The starting design is a 120-residue nanobody directed at a nucleotidyltransferase family protein from Bifidobacterium, and it sits with CDR2 running alongside the target's N-terminal strand. All structures and binding outcomes described here are computed, not measured.

Target sequence: MTIKLDNGKLASIVKQYGVAELYVFGSVARDEALPDSDVDLLYRLKPGATLGMLSRQQLIDDLQHLFGREVSLLSYDSLIRHAQKSRASRMFLEHITPDLIRIV

Starting design: QVQLQESGGGLVQAGGSLRLSCAASGSSSRIIKMGWYRQAPGKQRELVAAIIGRGIILYANSVKGRFTISRDNAANTVYLQMNSLKPEDTAVYYCNVEVRSPSGVVYDYWGQGTQVTVSS

Here is the predicted structure of the unmutated complex.
Amino acid sequence: MTIKLDNGKLASIVKQYGVAELYVFGSVARDEALPDSDVDLLYRLKPGATLGMLSRQQLIDDLQHLFGREVSLLSYDSLIRHAQKSRASRMFLEHITPDLIRIV
Amino acid sequence: QVQLQESGGGLVQAGGSLRLSCAASGSSSRIIKMGWYRQAPGKQRELVAAIIGRGIILYANSVKGRFTISRDNAANTVYLQMNSLKPEDTAVYYCNVEVRSPSGVVYDYWGQGTQVTVSS
Repeated sequence: MTIKLDNGKLASIVKQYGVAELYVFGSVARDEALPDSDVDLLYRLKPGATLGMLSRQQLIDDLQHLFGREVSLLSYDSLIRHAQKSRASRMFLEHITPDLIRIV
Repeated sequence: QVQLQESGGGLVQAGGSLRLSCAASGSSSRIIKMGWYRQAPGKQRELVAAIIGRGIILYANSVKGRFTISRDNAANTVYLQMNSLKPEDTAVYYCNVEVRSPSGVVYDYWGQGTQVTVSS
């Protein structure tokens, strides 16, 4: 399975939403993806940026259009916050961290 | 330590083709990204194409449809097939490889660069 992206469009999307870093993880990052697998993405916002519920859905929609498939989108800051309160969330973070590959 | 061996540059007429190769050797670290960047005189280095993992490929808009990046996983070699070359493609092309060490640290490696010159 191969996903071809226009880097200019990717750069424009991340700038529009104040995204500083974007990572792929999961089956795509492990080279285990099936043709219909979702793309698992993790983002980190620029300092001072915020992303409301509507803007987050718009970001998901734009990324799905760019990738040509369903996207699962996780916030790094939200995951870190939950990992401080939950062993399950902390174990999840530790599980995905070796898979992370930066695309932005 | 990863070592990069680049080849395939040169002089070509507009409309022509070139194929760049970059072989990575050395450490048993996992290669997580392979790509090509270019730098023309007086300009900043820019992404041309990259393979992220084995399933995501990025292209600069200016080369989309003309350049094809590919990877031979057994040989840890990345290629850039450049077709329909234009004078504005003239630049030094650099191979870039990112690896993840067994300890999880990510390292960047860069080739020495190879000149591509496209005459009109």

Numbering is sequential along each chain and follows no antibody scheme. Binder G55, I57 and Y59 pair backbone to backbone with target I3, L5 and N7. Between them, I56 rests against target L5, V24 and V28, and L58 against target L5. Binder R54 forms a salt bridge with target D31, while binder R30 and R100 hydrogen-bond to the target backbone. Each step modifies the best design so far, called the incumbent.

Step 1 is G55K, which looks like a wash in the predictions. The lysine keeps the backbone pairing with target I3 and adds a salt bridge to target D31, but the backbone of binder R54 loses its hydrogen bond to that same aspartate. The gain and loss may cancel, and the starting design remains the incumbent.

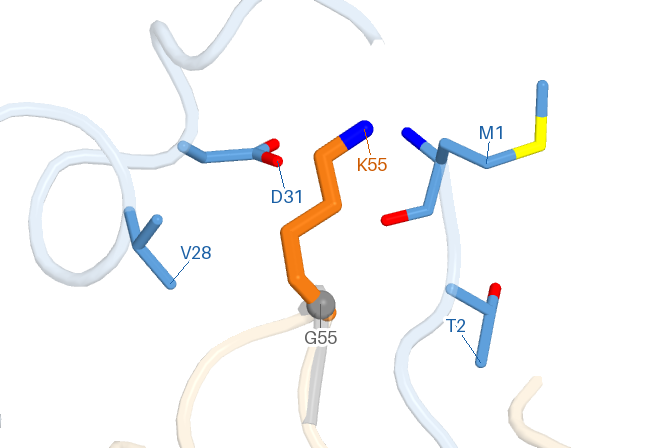
G55K beside target M1, T2, V28 and D31, with the old side chain in gray, the new one in orange and target residues in blue. Throughout, dashed lines are the polar contacts of just the one model drawn; only those that persist from model to model count as bonds in the text.

With Y59V+R100W in step 2, the nanobody is predicted to bind far less strongly. In the incumbent, Y59 pairs with target L5 and N7, and R100 hydrogen-bonds to the backbone of target P98 and L100. The variant cannot be placed reliably on the target, so its contacts are unknown and neither change can be singled out.

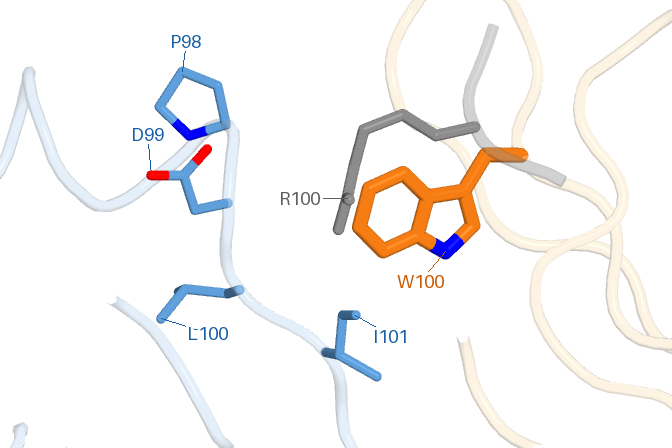
R100W with target P98, D99, L100 and I101.

In step 3, the modeled complex suggests that L58P leaves binding essentially unchanged. Proline still touches target L5 and also reaches N7. Binder Y59 gains contact with target K4 and L5, while I56 loses L5. A compact nonpolar ring appears to be an adequate substitute here, but the incumbent keeps its leucine.

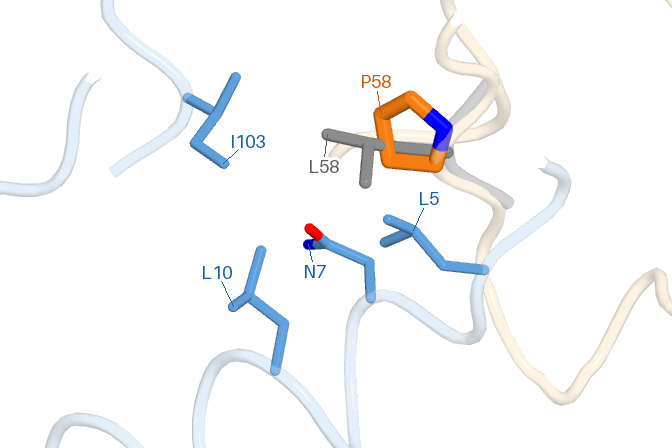
L58P among target L5, N7, L10 and I103.

Step 4, G55N+R100G, is a predicted setback. Asparagine keeps the pairing with target I3 and adds hydrogen bonds to target D31 and the backbone of M1 and V28, whereas glycine gives up the bonds R100 made. Binder I56 gains target I103, but binder R30, I32 and R54 each lose an interaction. The losses may outweigh the gains, although the two changes cannot be separated.

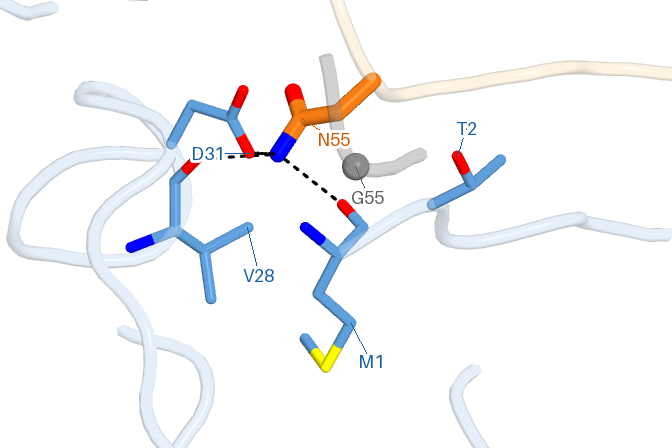
G55N with target M1, T2, V28 and D31.

If the binder carries L58E, as in step 5, it is expected to bind much more weakly. No dependable pose emerges for the variant. The original leucine lies against target L5, so a plausible cause is the cost of stripping water from a carboxylate to set it on a nonpolar surface.

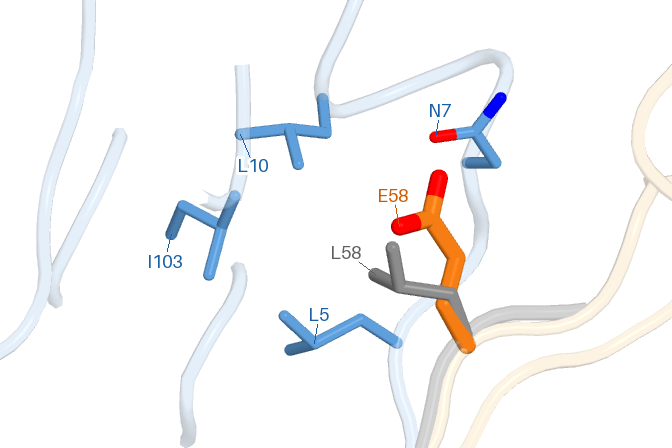
L58E laid onto the earlier design's pose, with target L5, N7, L10 and I103.

The model for step 6 indicates that R54K makes little difference to binding. Lysine still lies against target D31 and bonds to it through the backbone, but the salt bridge is gone. That charge pair therefore seems to contribute little, as is common when water competes for both partners.

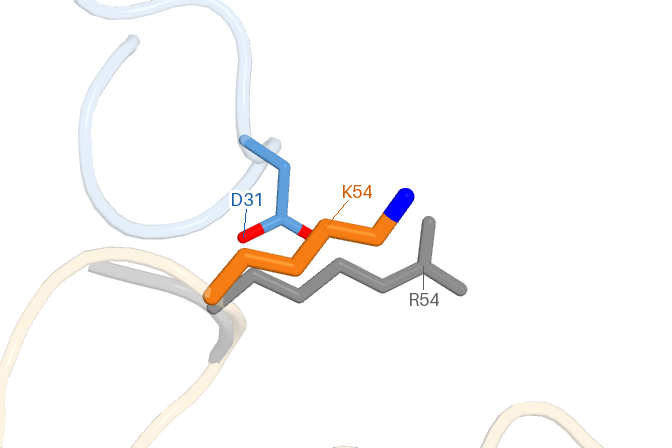
R54K next to target D31.

Step 7, R30L in the binder's CDR1, looks like a loss in predicted affinity. The arginine donated a hydrogen bond to the backbone of target A29, which a leucine side chain cannot do, and the leucine finds no lasting contact of its own. The backbone bond from binder R54 to target D31 also disappears, suggesting that the arginine helps seat CDR2.

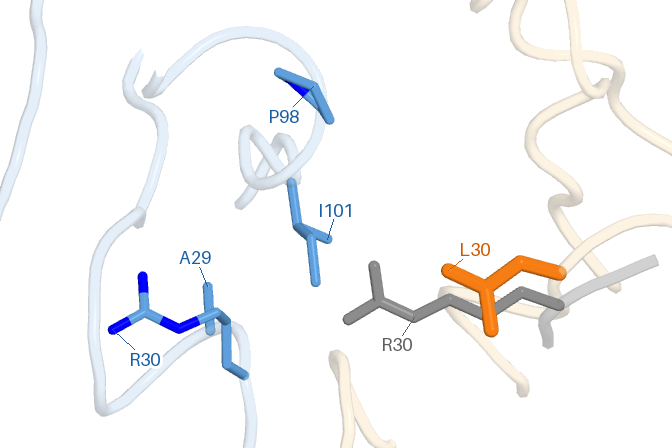
Binder R30L with target A29, R30, P98 and I101.

Given R54N+V99T in step 8, the nanobody is expected to bind about as strongly as before. Asparagine replaces the salt bridge to target D31 with a neutral hydrogen bond and retains the other contacts there, again implying that position 54 needs no charge. Binder position 99 makes no persistent contact as either valine or threonine. The starting design is still the incumbent.

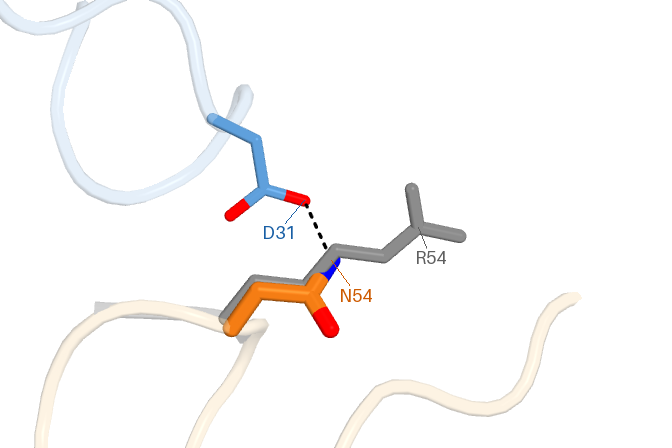
R54N next to target D31.

In step 9, the modeled complex suggests that Y59S tightens binding, and the variant becomes the incumbent. Serine makes the same backbone bonds to target L5 and N7 as tyrosine did, while neighboring L58 extends its contacts from target L5 to N7 and L10. Removing the bulky ring may let this end of the strand settle more comfortably.

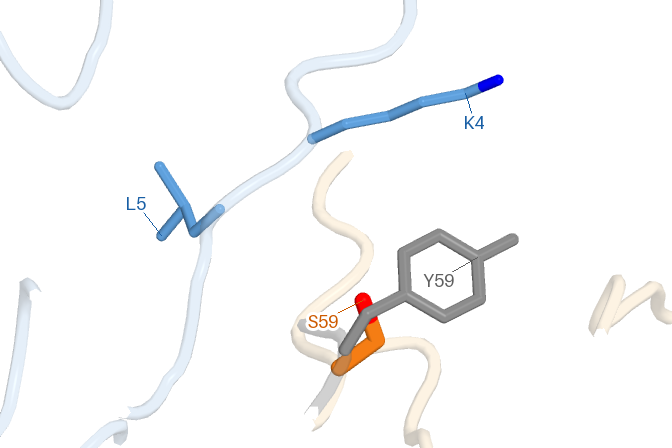
Y59S with target K4 and L5.

Step 10, G55A, comes out as a predicted improvement and is carried forward with Y59S. Position 55 shows only its backbone pairing with target I3 both before and after, so the contacts do not explain the gain. One possibility is that alanine, being less flexible than glycine, lowers the cost of ordering the loop.

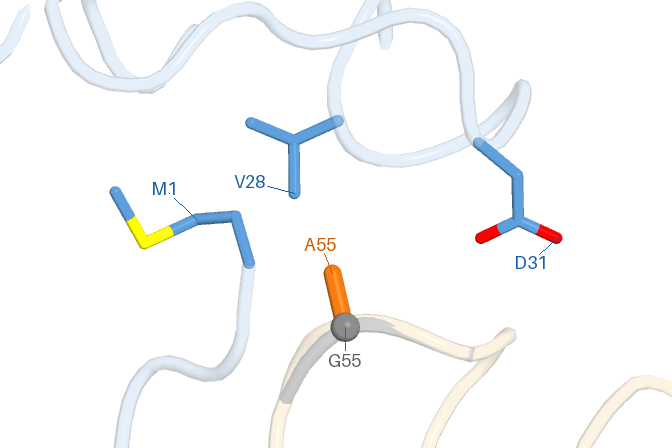
G55A with target M1, V28 and D31.

With S59E in step 11, computed binding is about as strong as the incumbent's, and serine stays. Glutamate preserves the backbone bonds to target L5 and N7, but binder L58 no longer reaches target N7 or L10. Since those contacts go at no evident cost, they are unlikely to be the whole explanation for step 9.

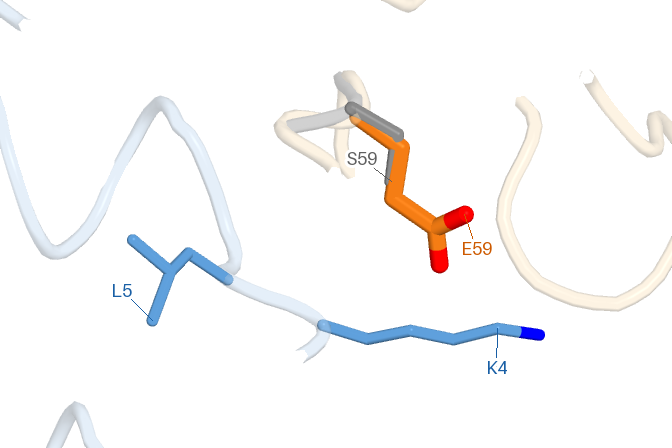
S59E with target K4 and L5.

Modeling of step 12 indicates that L58Y loosens binding greatly. Tyrosine touches only target L5, where leucine also covered N7 and L10. Binder S59 loses its backbone bond to target L5, and framework L47 comes away from target N7. The larger ring probably pries the strands apart, and a new salt bridge from binder K64 to target D6 does not compensate.

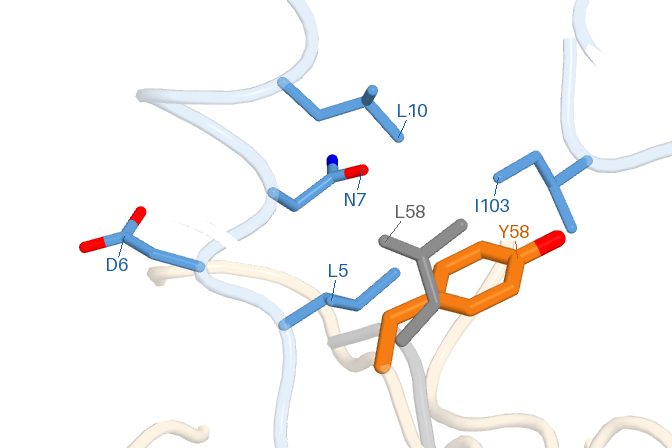
L58Y among target L5, D6, N7, L10 and I103.

Step 13, I56H+I57R, looks like a large predicted loss. In the incumbent, I56 nestles among target I3, L5, V24 and V28, while I57 lies over target T2 and K4 and pairs with the strand. The variant has no trustworthy pose. Replacing two nonpolar, strand-favoring residues with polar ones could upset both burial and pairing, but the share of each change is unknown.

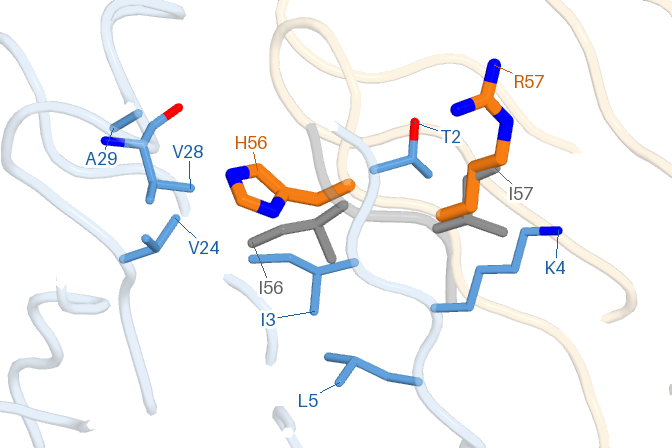
I56H+I57R laid onto the earlier design's pose, with target T2, I3, K4, L5, V24, V28 and A29.

If the incumbent takes S59Y+P102D, as in step 14, it is predicted to bind less strongly. Tyrosine keeps the backbone pairing, but binder L58 loses target N7 and L10. Binder position 102 has no stable contact in either form. The result agrees with a reversal of step 9, though an effect of the added aspartate cannot be excluded.

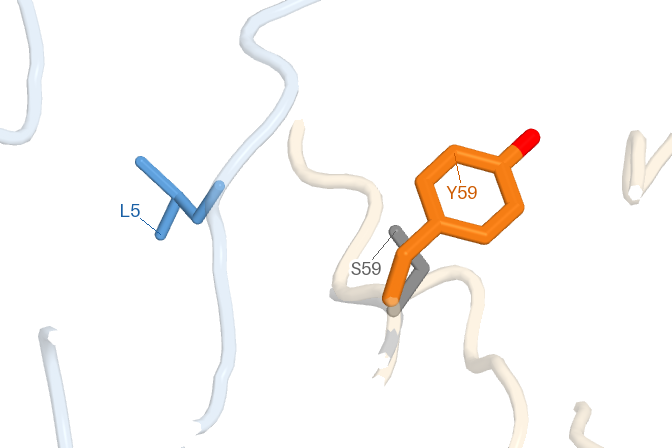
S59Y next to target L5.

In step 15, the model suggests that A55R has no clear effect on binding. Arginine retains the pairing with target I3, bonds to the backbone of target M1 and forms a salt bridge with D31. As in step 1, binder R54 loses its backbone bond to that aspartate, so a positive charge here seems to trade one interaction for another.

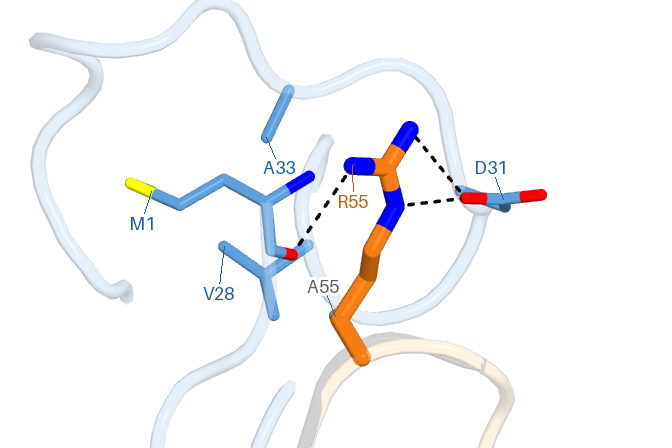
A55R with target M1, V28, D31 and A33.

Step 16, A55I, amounts to a tie in predicted binding. Isoleucine keeps the backbone pairing and adds side-chain contact with target M1, I3 and V28, while binder R30 gains a salt bridge to target D31. The site appears to have room for bulk without rewarding it, and alanine is retained.

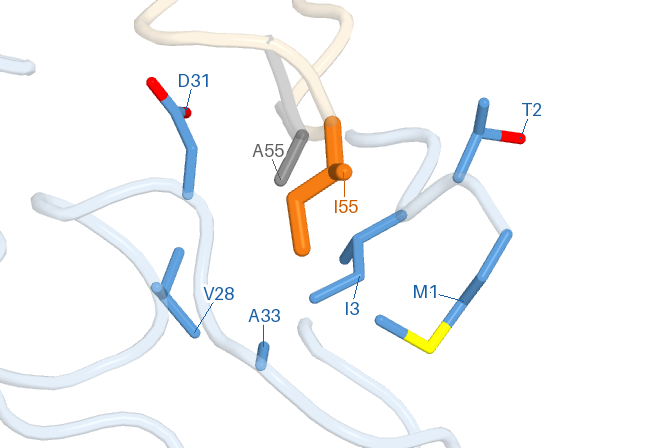
A55I among target M1, T2, I3, V28, D31 and A33.

With L58T in step 17, the nanobody is expected to bind far more weakly. Threonine only grazes target L5 and N7 and misses L10, all of which leucine contacts. It is probably too short and too polar to cover this patch.

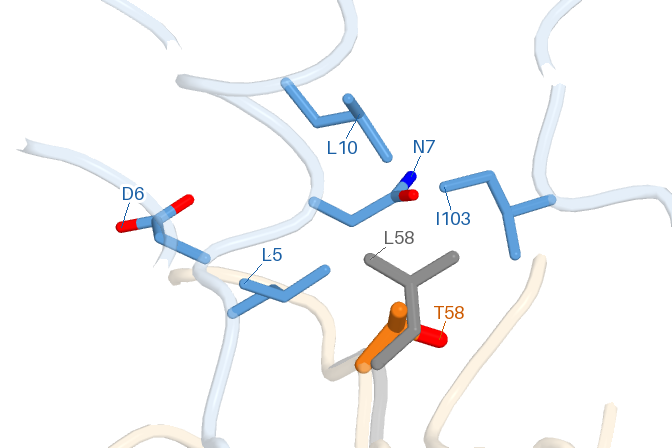
L58T among target L5, D6, N7, L10 and I103.

The modeled complex for step 18 suggests that I56F weakens binding sharply. Phenylalanine keeps the isoleucine's contacts with target I3, L5, V24 and V28 and reaches on to V39 and F67. Binder R30 gains a salt bridge to target D31, while L58 loses target L10. These contacts hardly account for so large a drop; the ring may overfill the hollow and strain the fit.

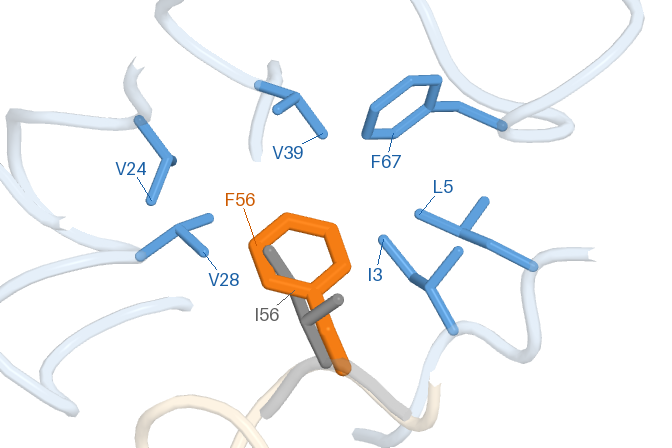
I56F among target I3, L5, V24, V28, V39 and F67.

Step 19, G53A+R54T, registers as a predicted improvement and becomes the incumbent. Glycine only brushed target D31 and I101, whereas alanine rests on target A29. Threonine exchanges the salt bridge to target D31 for a hydrogen bond and keeps the other contacts there. Binder R30 now forms a salt bridge with D31, and A55 meets target M1. The loop may fit more closely, but neither change is tested alone.

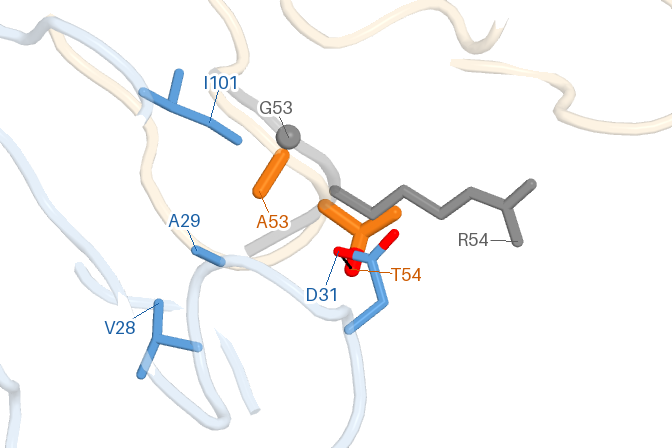
G53A+R54T with target V28, A29, D31 and I101.

The best design overall is G53A+R54T+G55A+Y59S, with all four changes in CDR2. Its interface is modeled with confidence, and its predicted binding is far better than that of the starting design.

Final design: QVQLQESGGGLVQAGGSLRLSCAASGSSSRIIKMGWYRQAPGKQRELVAAIIATAIILSANSVKGRFTISRDNAANTVYLQMNSLKPEDTAVYYCNVEVRSPSGVVYDYWGQGTQVTVSS

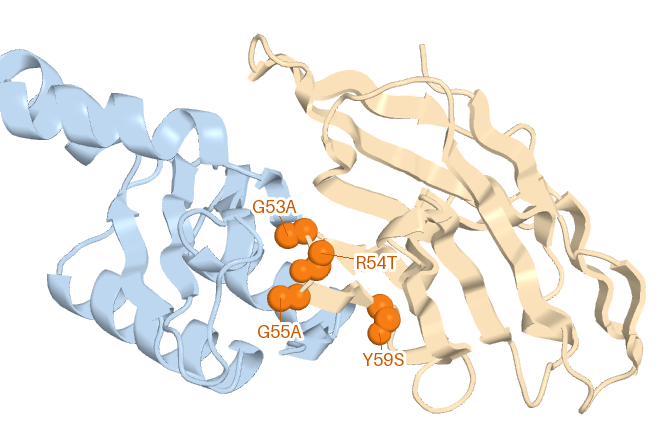
The whole final complex, with the target in pale blue, the binder in pale orange and the side chains that differ from the start as orange spheres.

The predictions favor a binder that pairs with the target's N-terminal strand through the backbone of positions 55, 57 and 59 and covers the adjoining nonpolar surface with aliphatic side chains at 56 and 58. Isoleucine is preferred to phenylalanine at 56, even though the ring touches more of the target. Leucine suits 58 and proline is tolerated, but glutamate, threonine and tyrosine are to be avoided there, as is making 56 and 57 polar together. Alanine is favored over glycine at 55, with nothing further gained from larger residues, and serine over tyrosine at 59, where glutamate does about as well as serine.

Around that strand, the predictions favor a polar residue facing target D31 at binder position 54. It need not be charged, and the best combination seen is threonine there with alanine at 53. Binder R30 is worth keeping for its bonds to target A29 and D31. Binder I32 and I52 cover target I101, and L47 meets target N7, although none of these is varied. R100 is also prudently retained, since both variants that replace it fare worse, though each carries a second change.